# Editing a nanobody against an Asp23/Gls24 family protein

Target, an Asp23/Gls24 family envelope stress response protein from Mycoplasmatota, or possibly one domain of it: MEHVSVNTKMNFSFNVELKVIREAILSIQKKINTIKFDKNFLLLLNSPKTNVSISMNYKIKNIKDFAFETKRLIFLIEQKVFSLINTKPININLVFEGIINENQ

Starting binder, a 118-residue nanobody: EVQLQESGGGLVQAGGSLRLSCAASGSLSNVIATGWYRQAPGKQREVVAVISSRGNTLYVDSVKGRFTISRDNAKNTVYLQMNSLKPEDTAVYYCNVTKAPRYFVEEWGKGTLVTVSS

Co-folded model of the target and the binder:
């Protein structure tokens, strides 16, 4: 199992499995309908196993909200990762794909 | 840092056409979208057209069928072809580059004035 090693101030560490981080990020999708992101987003462990990077394709409902929705997605990913490993991800590489199709 | 230079604005009669250009220079890594926004006097800046880094084009409803955004990657230039112009299209048009490497970043041009007379 791939994991992130989290170092604490109390002279001990614990491991967070990548699947736990993935599920936390996926849970964002359950709460919002104005963003649709690819459930198969890339989640990469860094070499020292202390952090992750994310690469993610996404669509939004309304082009007028592009800046707002993009900022919100970045913030929500950061919050989910921070809550688990006590640091922001190394990188969040977004790919904007366009508008959510109402008939899809 | 990205520098954006707009050109092509001016005065045109209703029904006419203009083509705006935005030449980009500097660091273009992590760009997710390039686009055009406009601001009429006393109004908030609004999106007009966006082209994603993958080439998908998007338009606000008020310009669909009249405006076309396109990109020339060799020249790092984005264009807005504006046809069937209306007085309500009168605004300062701004070029925008959006990046999202870890946090949201926008780069703006200085703007180019488009005036459509009736």
């Amino acid at each position: 199992m791939e994991h992130v090693s989290v170092n604490t101030k109390m002279n001990f560490s614990f491991n967070v499995e990548l699947k736990v981080i993935r599920e936390a990020i996926l849970s964002i999708q359950k709460k919002i309908n104005t963003i649709k992101f690819d459930k198969n987003f890339l989640l990469l462990l860094n070499s020292p196993k202390t952090n992750v990077s994310i690469s993610m394709n996404y669509k939004i409902k309304n082009i007028k909200d592009f800046a707002f929705e993009t900022k919100r997605l970045i913030f929500l990913i950061e919050q989910k990762v921070f809550s688990l490993i006590n640091t922001k991800p190394i990188n969040i590489n977004l790919v904007f794909e366009g508008i959510i199709n109402e008939n899809q | 840092e990205v520098q954006l230079q707009e050109s092509g604005g001016g005065l045109v009669q209703a029904g006419g056409s203009l083509r705006l250009s935005c030449a980009a220079s500097g660091s273009l890594s992590n760009v997710i979208a390039t686009g055009w926004y406009r601001q009429a006097p006393g109004k908030q800046r609004e999106v007009v057209a966006v082209i994603s880094s993958r080439g998908n084009t998007l338009y606000v409803d008020s310009v669909k069928g009249r405006f076309t955004i396109s990109r020339d990657n060799a020249k790092n230039t984005v264009y807005l072809q504006m046809n069937s112009l209306k007085p309500e299209d009168t605004a300062v048009y701004y070029c925008n580059v959006t990046k999202a490497p870890r946090y949201f970043v926008e780069e703006w041009g200085k703007g180019t004035l488009v005036t459509v007379s009736s």

The site spanned a target helix bearing F66, T70 and K71, a strand bearing L94 and F96, and neighbouring loops. Initially, the binder's CDR1 rested on target F66, CDR2 covered target I63 and F96 and formed a salt bridge with target E97, and CDR3 reached both helix and strand.

All structures and binding outcomes here were computed, and none was measured experimentally. Numbering is sequential along each chain and follows no antibody scheme. Each round edited the parent, the best design up to that point.

## Round 1: R54→E and L58→F

With R54→E and L58→F, predicted affinity trailed the parent's by a wide margin. In CDR2, R54 had touched target V95 and paired with target E97, while L58 lay against target I63, F96, G98 and I99. The variant could not be placed reliably. Swapping a salt bridge for like charges was a plausible cause, although the edits were not separated.

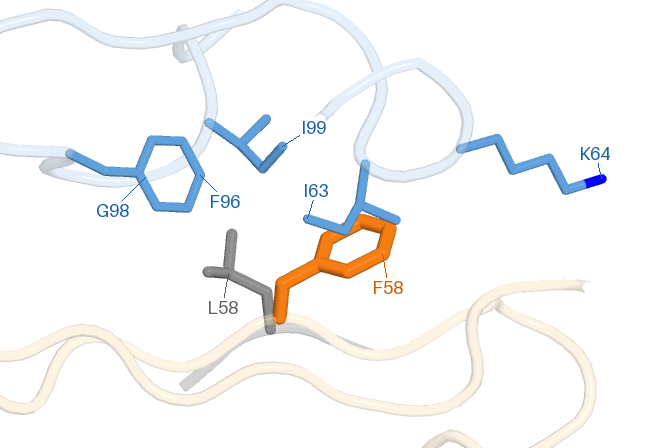
Binder L58→F laid onto the parent's pose near target I63 and F96, with the old side chain gray, the new one orange and target residues blue. Here and below, any dashes link polar atoms that lie close in one sampled model; some don't hold up in repeat predictions, and the text doesn't count them.

## Round 2: R102→K and Y103→K

The R102→K and Y103→K variant was predicted to be a weaker binder than the parent. In CDR3, R102 had hydrogen-bonded to the backbone of target I90, and Y103 had grazed target I74. No dependable pose emerged. Lysine retains arginine's charge but may not have reproduced its hydrogen-bonding geometry.

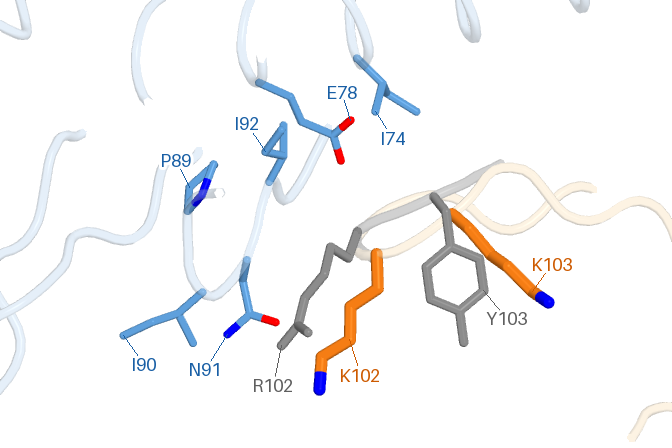
Binder R102→K and Y103→K with target I74, E78 and I90.

## Round 3: N30→Q and I32→S

N30→Q and I32→S were predicted to reduce affinity sharply, and the binding mode became uncertain. In CDR1, N30 had only brushed target N93, whereas I32 had packed against target F66. A small, polar serine probably covered this hydrophobic surface poorly.

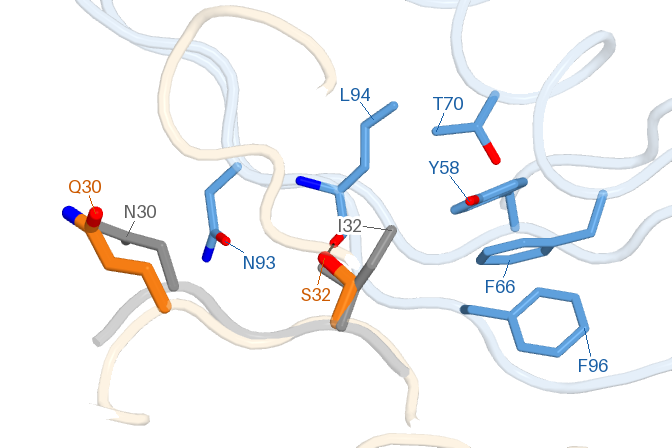
Binder N30→Q and I32→S with target F66, N93 and L94.

## Round 4: I32→L and R102→F

I32→L and R102→F on the binder brought predicted binding below the parent's. Leucine changed the branching beside target F66, and phenylalanine lacked a side-chain donor for the backbone of target I90. Without a trustworthy pose, neither edit could be singled out.

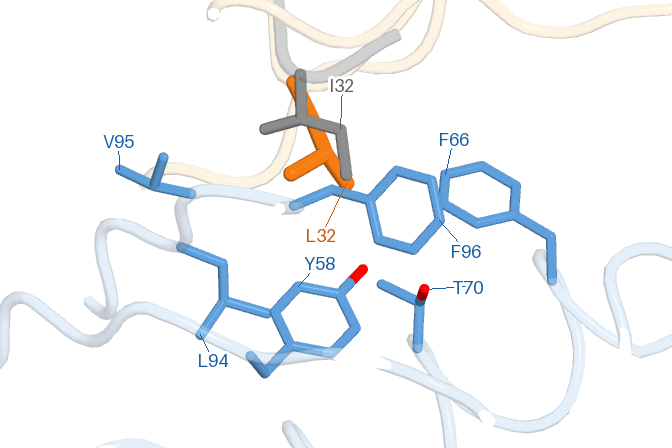
Binder I32→L with target F66, T70 and L94.

## Round 5: L58→T and T98→Y

The computed affinity conferred by L58→T and T98→Y fell short of the parent's. Threonine at 58 kept target I63 and I99 but lost target F96 and G98. In CDR3, Y98 retained target F66 and added target A67. Binder V50 and N56 gained packing, but binder I32 left target F66 and binder A100 left target L94, suggesting that the bulky tyrosine displaced its neighbours.

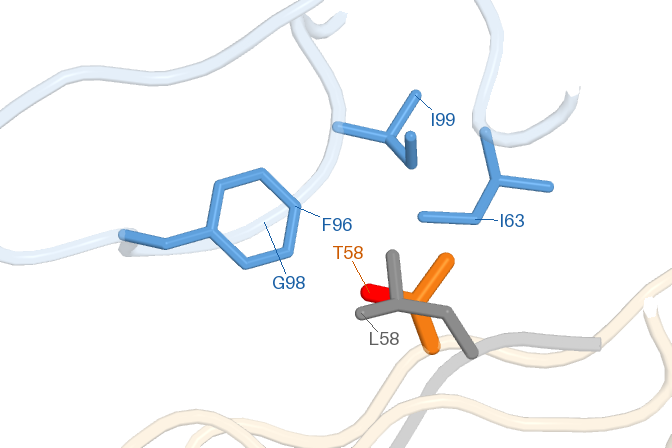
Binder L58→T with target I63, F96, G98 and I99.

## Round 6: S52→F and Y59→S

Versus the parent, the S52→F and Y59→S variant was predicted to bind far more weakly, and its placement was unresolved. In CDR2, S52 had packed against target F96 and hydrogen-bonded to its backbone, while Y59 had scarcely reached target I63. Phenylalanine removed the serine hydroxyl and probably crowded this close approach to the strand.

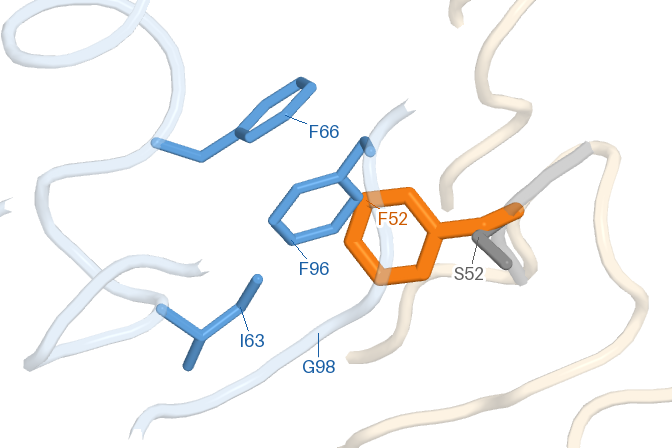
Binder S52→F laid onto the parent's pose near target F66 and F96.

## Round 7: R102→D and Y103→L

R102→D and Y103→L were expected to lower affinity greatly, and they yielded no reliable pose. Aspartate is short, negative and unable to donate arginine's hydrogen bond to target I90. Every replacement of binder R102 had fared poorly, suggesting a preference for arginine, though each came with another edit.

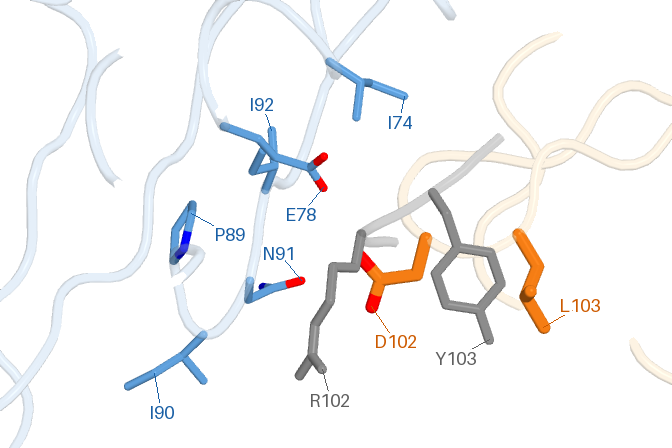
Binder R102→D and Y103→L with target I74, E78 and I90.

## Round 8: L58→F and A100→Y

L58→F and A100→Y raised predicted binding far above the parent's, and both were carried forward. F58 kept target I63, F96 and G98 but lost target I99. In CDR3, A100 had touched target L94, whereas Y100 packed against target I74, E78 and I92 and hydrogen-bonded to that glutamate. Tyrosine appeared well suited here, offering a ring to the isoleucines and a hydroxyl to the carboxylate.

Binder I32 moved from target F66 to target T70 and L94, and binder R102 gained a backbone hydrogen bond to target K88. Binder V47 lost target I63, and binder N56 lost its bond to the backbone of target E97. The new contacts pointed to Y100, without isolating its contribution.

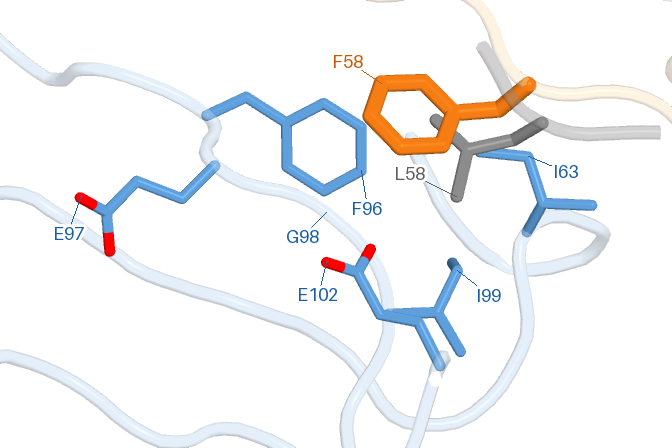
Binder L58→F with target I63, F96 and G98.

## Round 9: Y100→R and Y103→T

With Y100→R and Y103→T, modelled affinity lay far below that of the new parent. R100 touched target N93 and gave up the tyrosine's contacts with target I74, E78 and I92. Despite its charge, it formed no salt bridge with the glutamate. Binder position 103 remained peripheral, and the bond from binder R102 to target K88 disappeared.

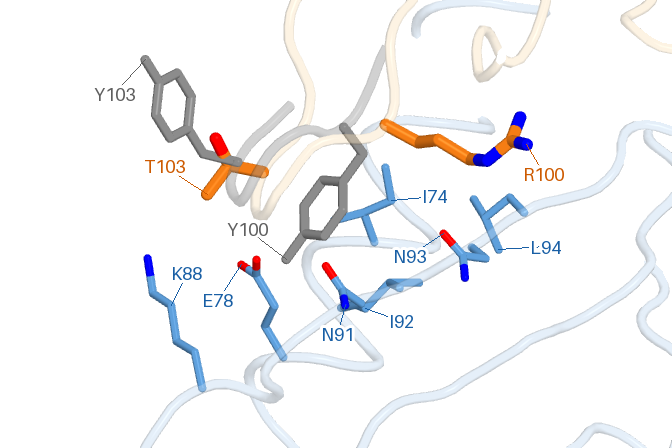
Binder Y100→R and Y103→T with target I74, E78, I92 and N93.

## Round 10: Y100→F and F104→Y

The Y100→F and F104→Y variant was predicted to be a much weaker binder than the parent. F100 still packed against target I74 and I92 but lost target E78, hydrogen bond included. In CDR3, Y104 kept the phenylalanine's contacts with target K71 and I74 but lost target T70. The bond to target K88 also vanished. A ring alone at 100 may have been insufficient, though the added hydroxyl at 104 could share responsibility.

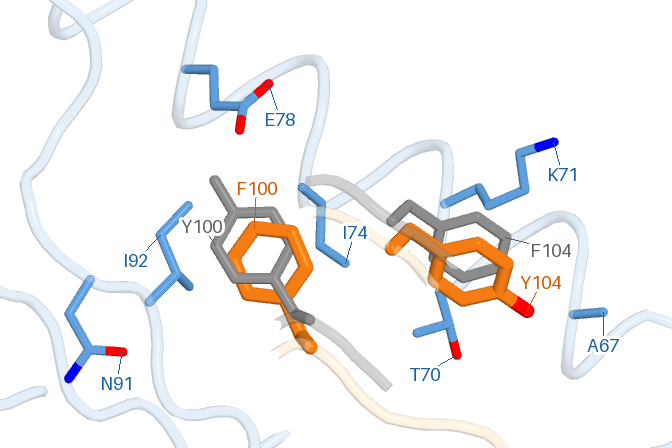
Binder Y100→F and F104→Y with target K71, I74, E78 and I92.

## Round 11: F58→S and Y59→L

F58→S and Y59→L were predicted to leave affinity about unchanged, and the parent was retained. S58 touched target I63 and I99 but not target F96 or G98, and L59 lost the tyrosine's faint contact with target I63. Binder V47 picked up target I63, and binder V50 picked up target F66 and F96. These valines may have compensated, making a ring at 58 dispensable.

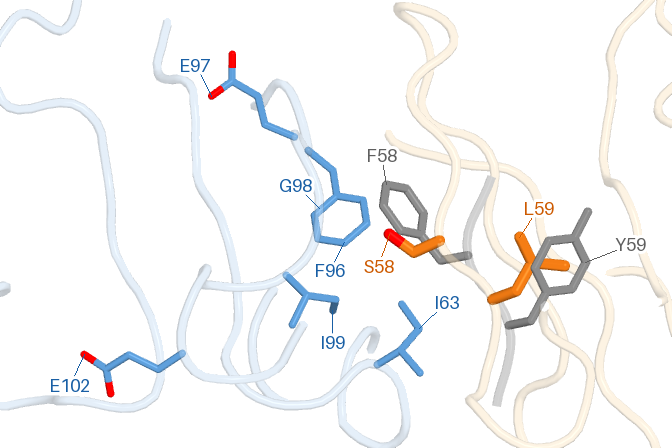
Binder F58→S and Y59→L with target I63, F96 and I99.

## Round 12: N30→G and T98→V

N30→G and T98→V lifted predicted binding above the parent's, and both were kept. Glycine gave up a marginal contact with target N91, V98 packed against target F66 as threonine had, and binder I32 lost target T70. The contacts did not explain the gain. Valine resembles threonine with a methyl in place of the hydroxyl, which may have suited the aromatic surface.

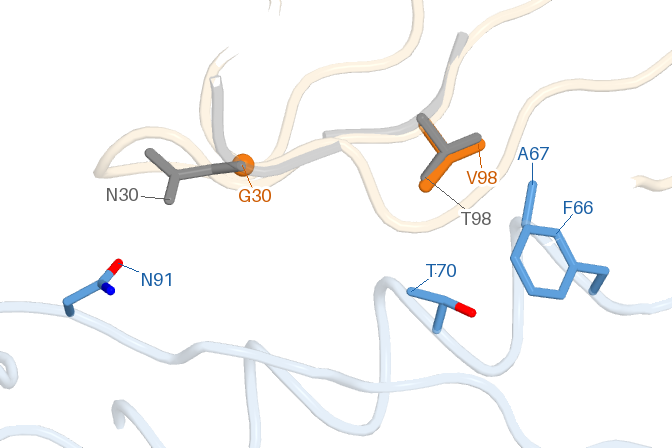
Binder N30→G and T98→V with target F66, T70 and N91.

## Round 13: N56→K and K99→R

The predicted affinity conferred by N56→K and K99→R exceeded the parent's, and this variant became the parent. In CDR2, N56 had only skimmed target E97, whereas K56 formed a salt bridge with it and hydrogen-bonded to its backbone. Neither residue at binder position 99 engaged the target steadily, so the long, positive K56 was the likelier contributor.

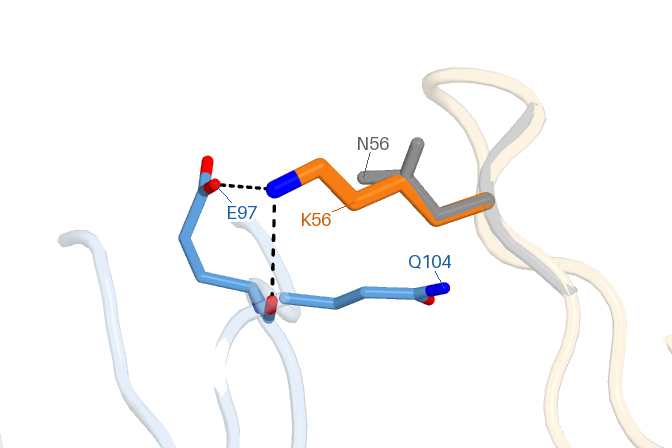
Binder N56→K with target E97 and Q104.

## Round 14: Y103→R and E106→Y

Versus the parent, the Y103→R and E106→Y variant was predicted to bind much more weakly, with no well-defined pose. In CDR3, Y103 had lightly touched target K88, and E106 target A67. Such slight contacts did not account for the loss. Repulsion from the lysine or an altered loop shape remained possibilities.

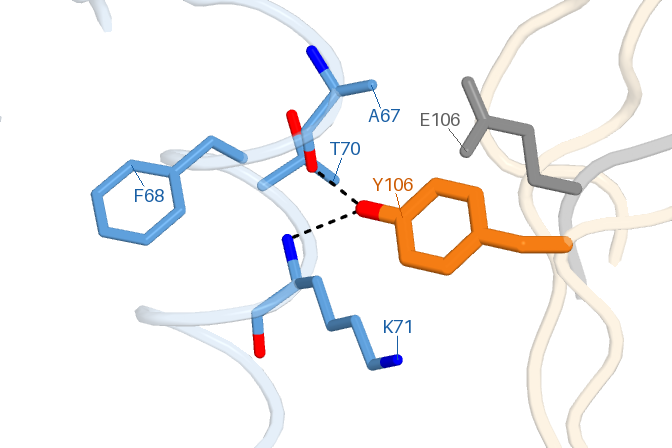
Binder E106→Y with target A67, F68, T70 and K71.

## Round 15: F104→R and E106→D

F104→R and E106→D were predicted to reduce affinity greatly. F104 had packed against target K71 and I74, but neither new residue held a steady contact. The pose shifted, adding some packing elsewhere while separating binder V47 from target I63 and binder R102 from target K88. Arginine probably suited neither the hydrophobic isoleucine nor the positive lysine.

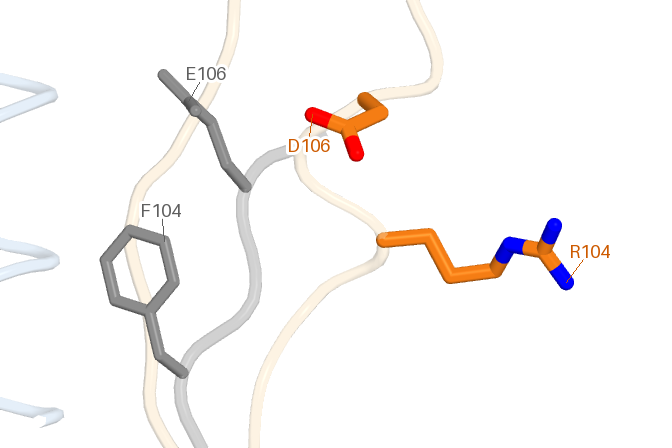
Binder F104→R and E106→D, with the old binder laid onto the new pose and no target residue close enough to draw.

## Round 16: F58→L and F104→G

F58→L and F104→G sent predicted binding far below the parent's. L58 retained the phenylalanine's partners and added target I99, whereas G104 lost target I74 and hardly reached target K71. Despite some new packing, hydrogen bonds from binder K56 to target E97 and binder R102 to target K88 were lost. Given the earlier tolerance at 58, removal of the ring at 104 was the likelier cause.

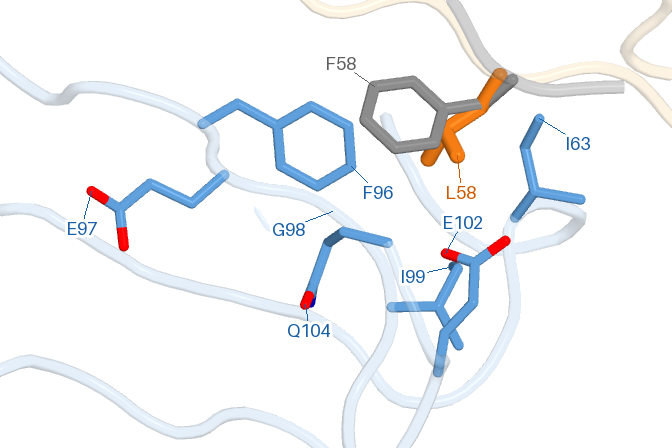
Binder F58→L with target I63, F96, G98 and I99.

## Final design

The best design came from round 13 and carried N30→G, N56→K, L58→F, T98→V, K99→R and A100→Y. It was predicted to bind far better than the starting nanobody, with a confidently modelled interface.

Final sequence: EVQLQESGGGLVQAGGSLRLSCAASGSLSGVIATGWYRQAPGKQREVVAVISSRGKTFYVDSVKGRFTISRDNAKNTVYLQMNSLKPEDTAVYYCNVVRYPRYFVEEWGKGTLVTVSS

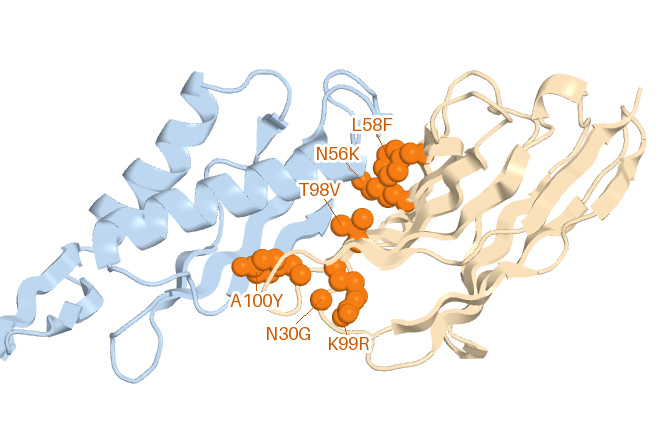
The final complex, with the target pale blue, the binder pale orange and side chains that differ from the start as orange spheres.

## What the target wants from a binder

Because edits came in pairs, individual preferences remained inferences. In CDR3, the predictions favored tyrosine at 100 against target I74, E78 and I92, phenylalanine at 104 against target K71 and I74, and arginine at 102 beside the target's K88–I90 loop. They also favored compact hydrophobic residues, with binder A33 and V98 on target F66, binder I32 on target T70 and L94, and binder V47 and V50 on target I63.

In CDR2, they favored a small serine at 52 against target F96 and positive side chains at 54 and 56 near target E97, while position 58 accepted either phenylalanine or serine. They disfavored a negative charge at 54, bulk at 52 or 98, serine at 32, and the tested replacements of binder Y100, R102 and F104. Even the lightly contacting binder Y103 and E106 appeared best left alone.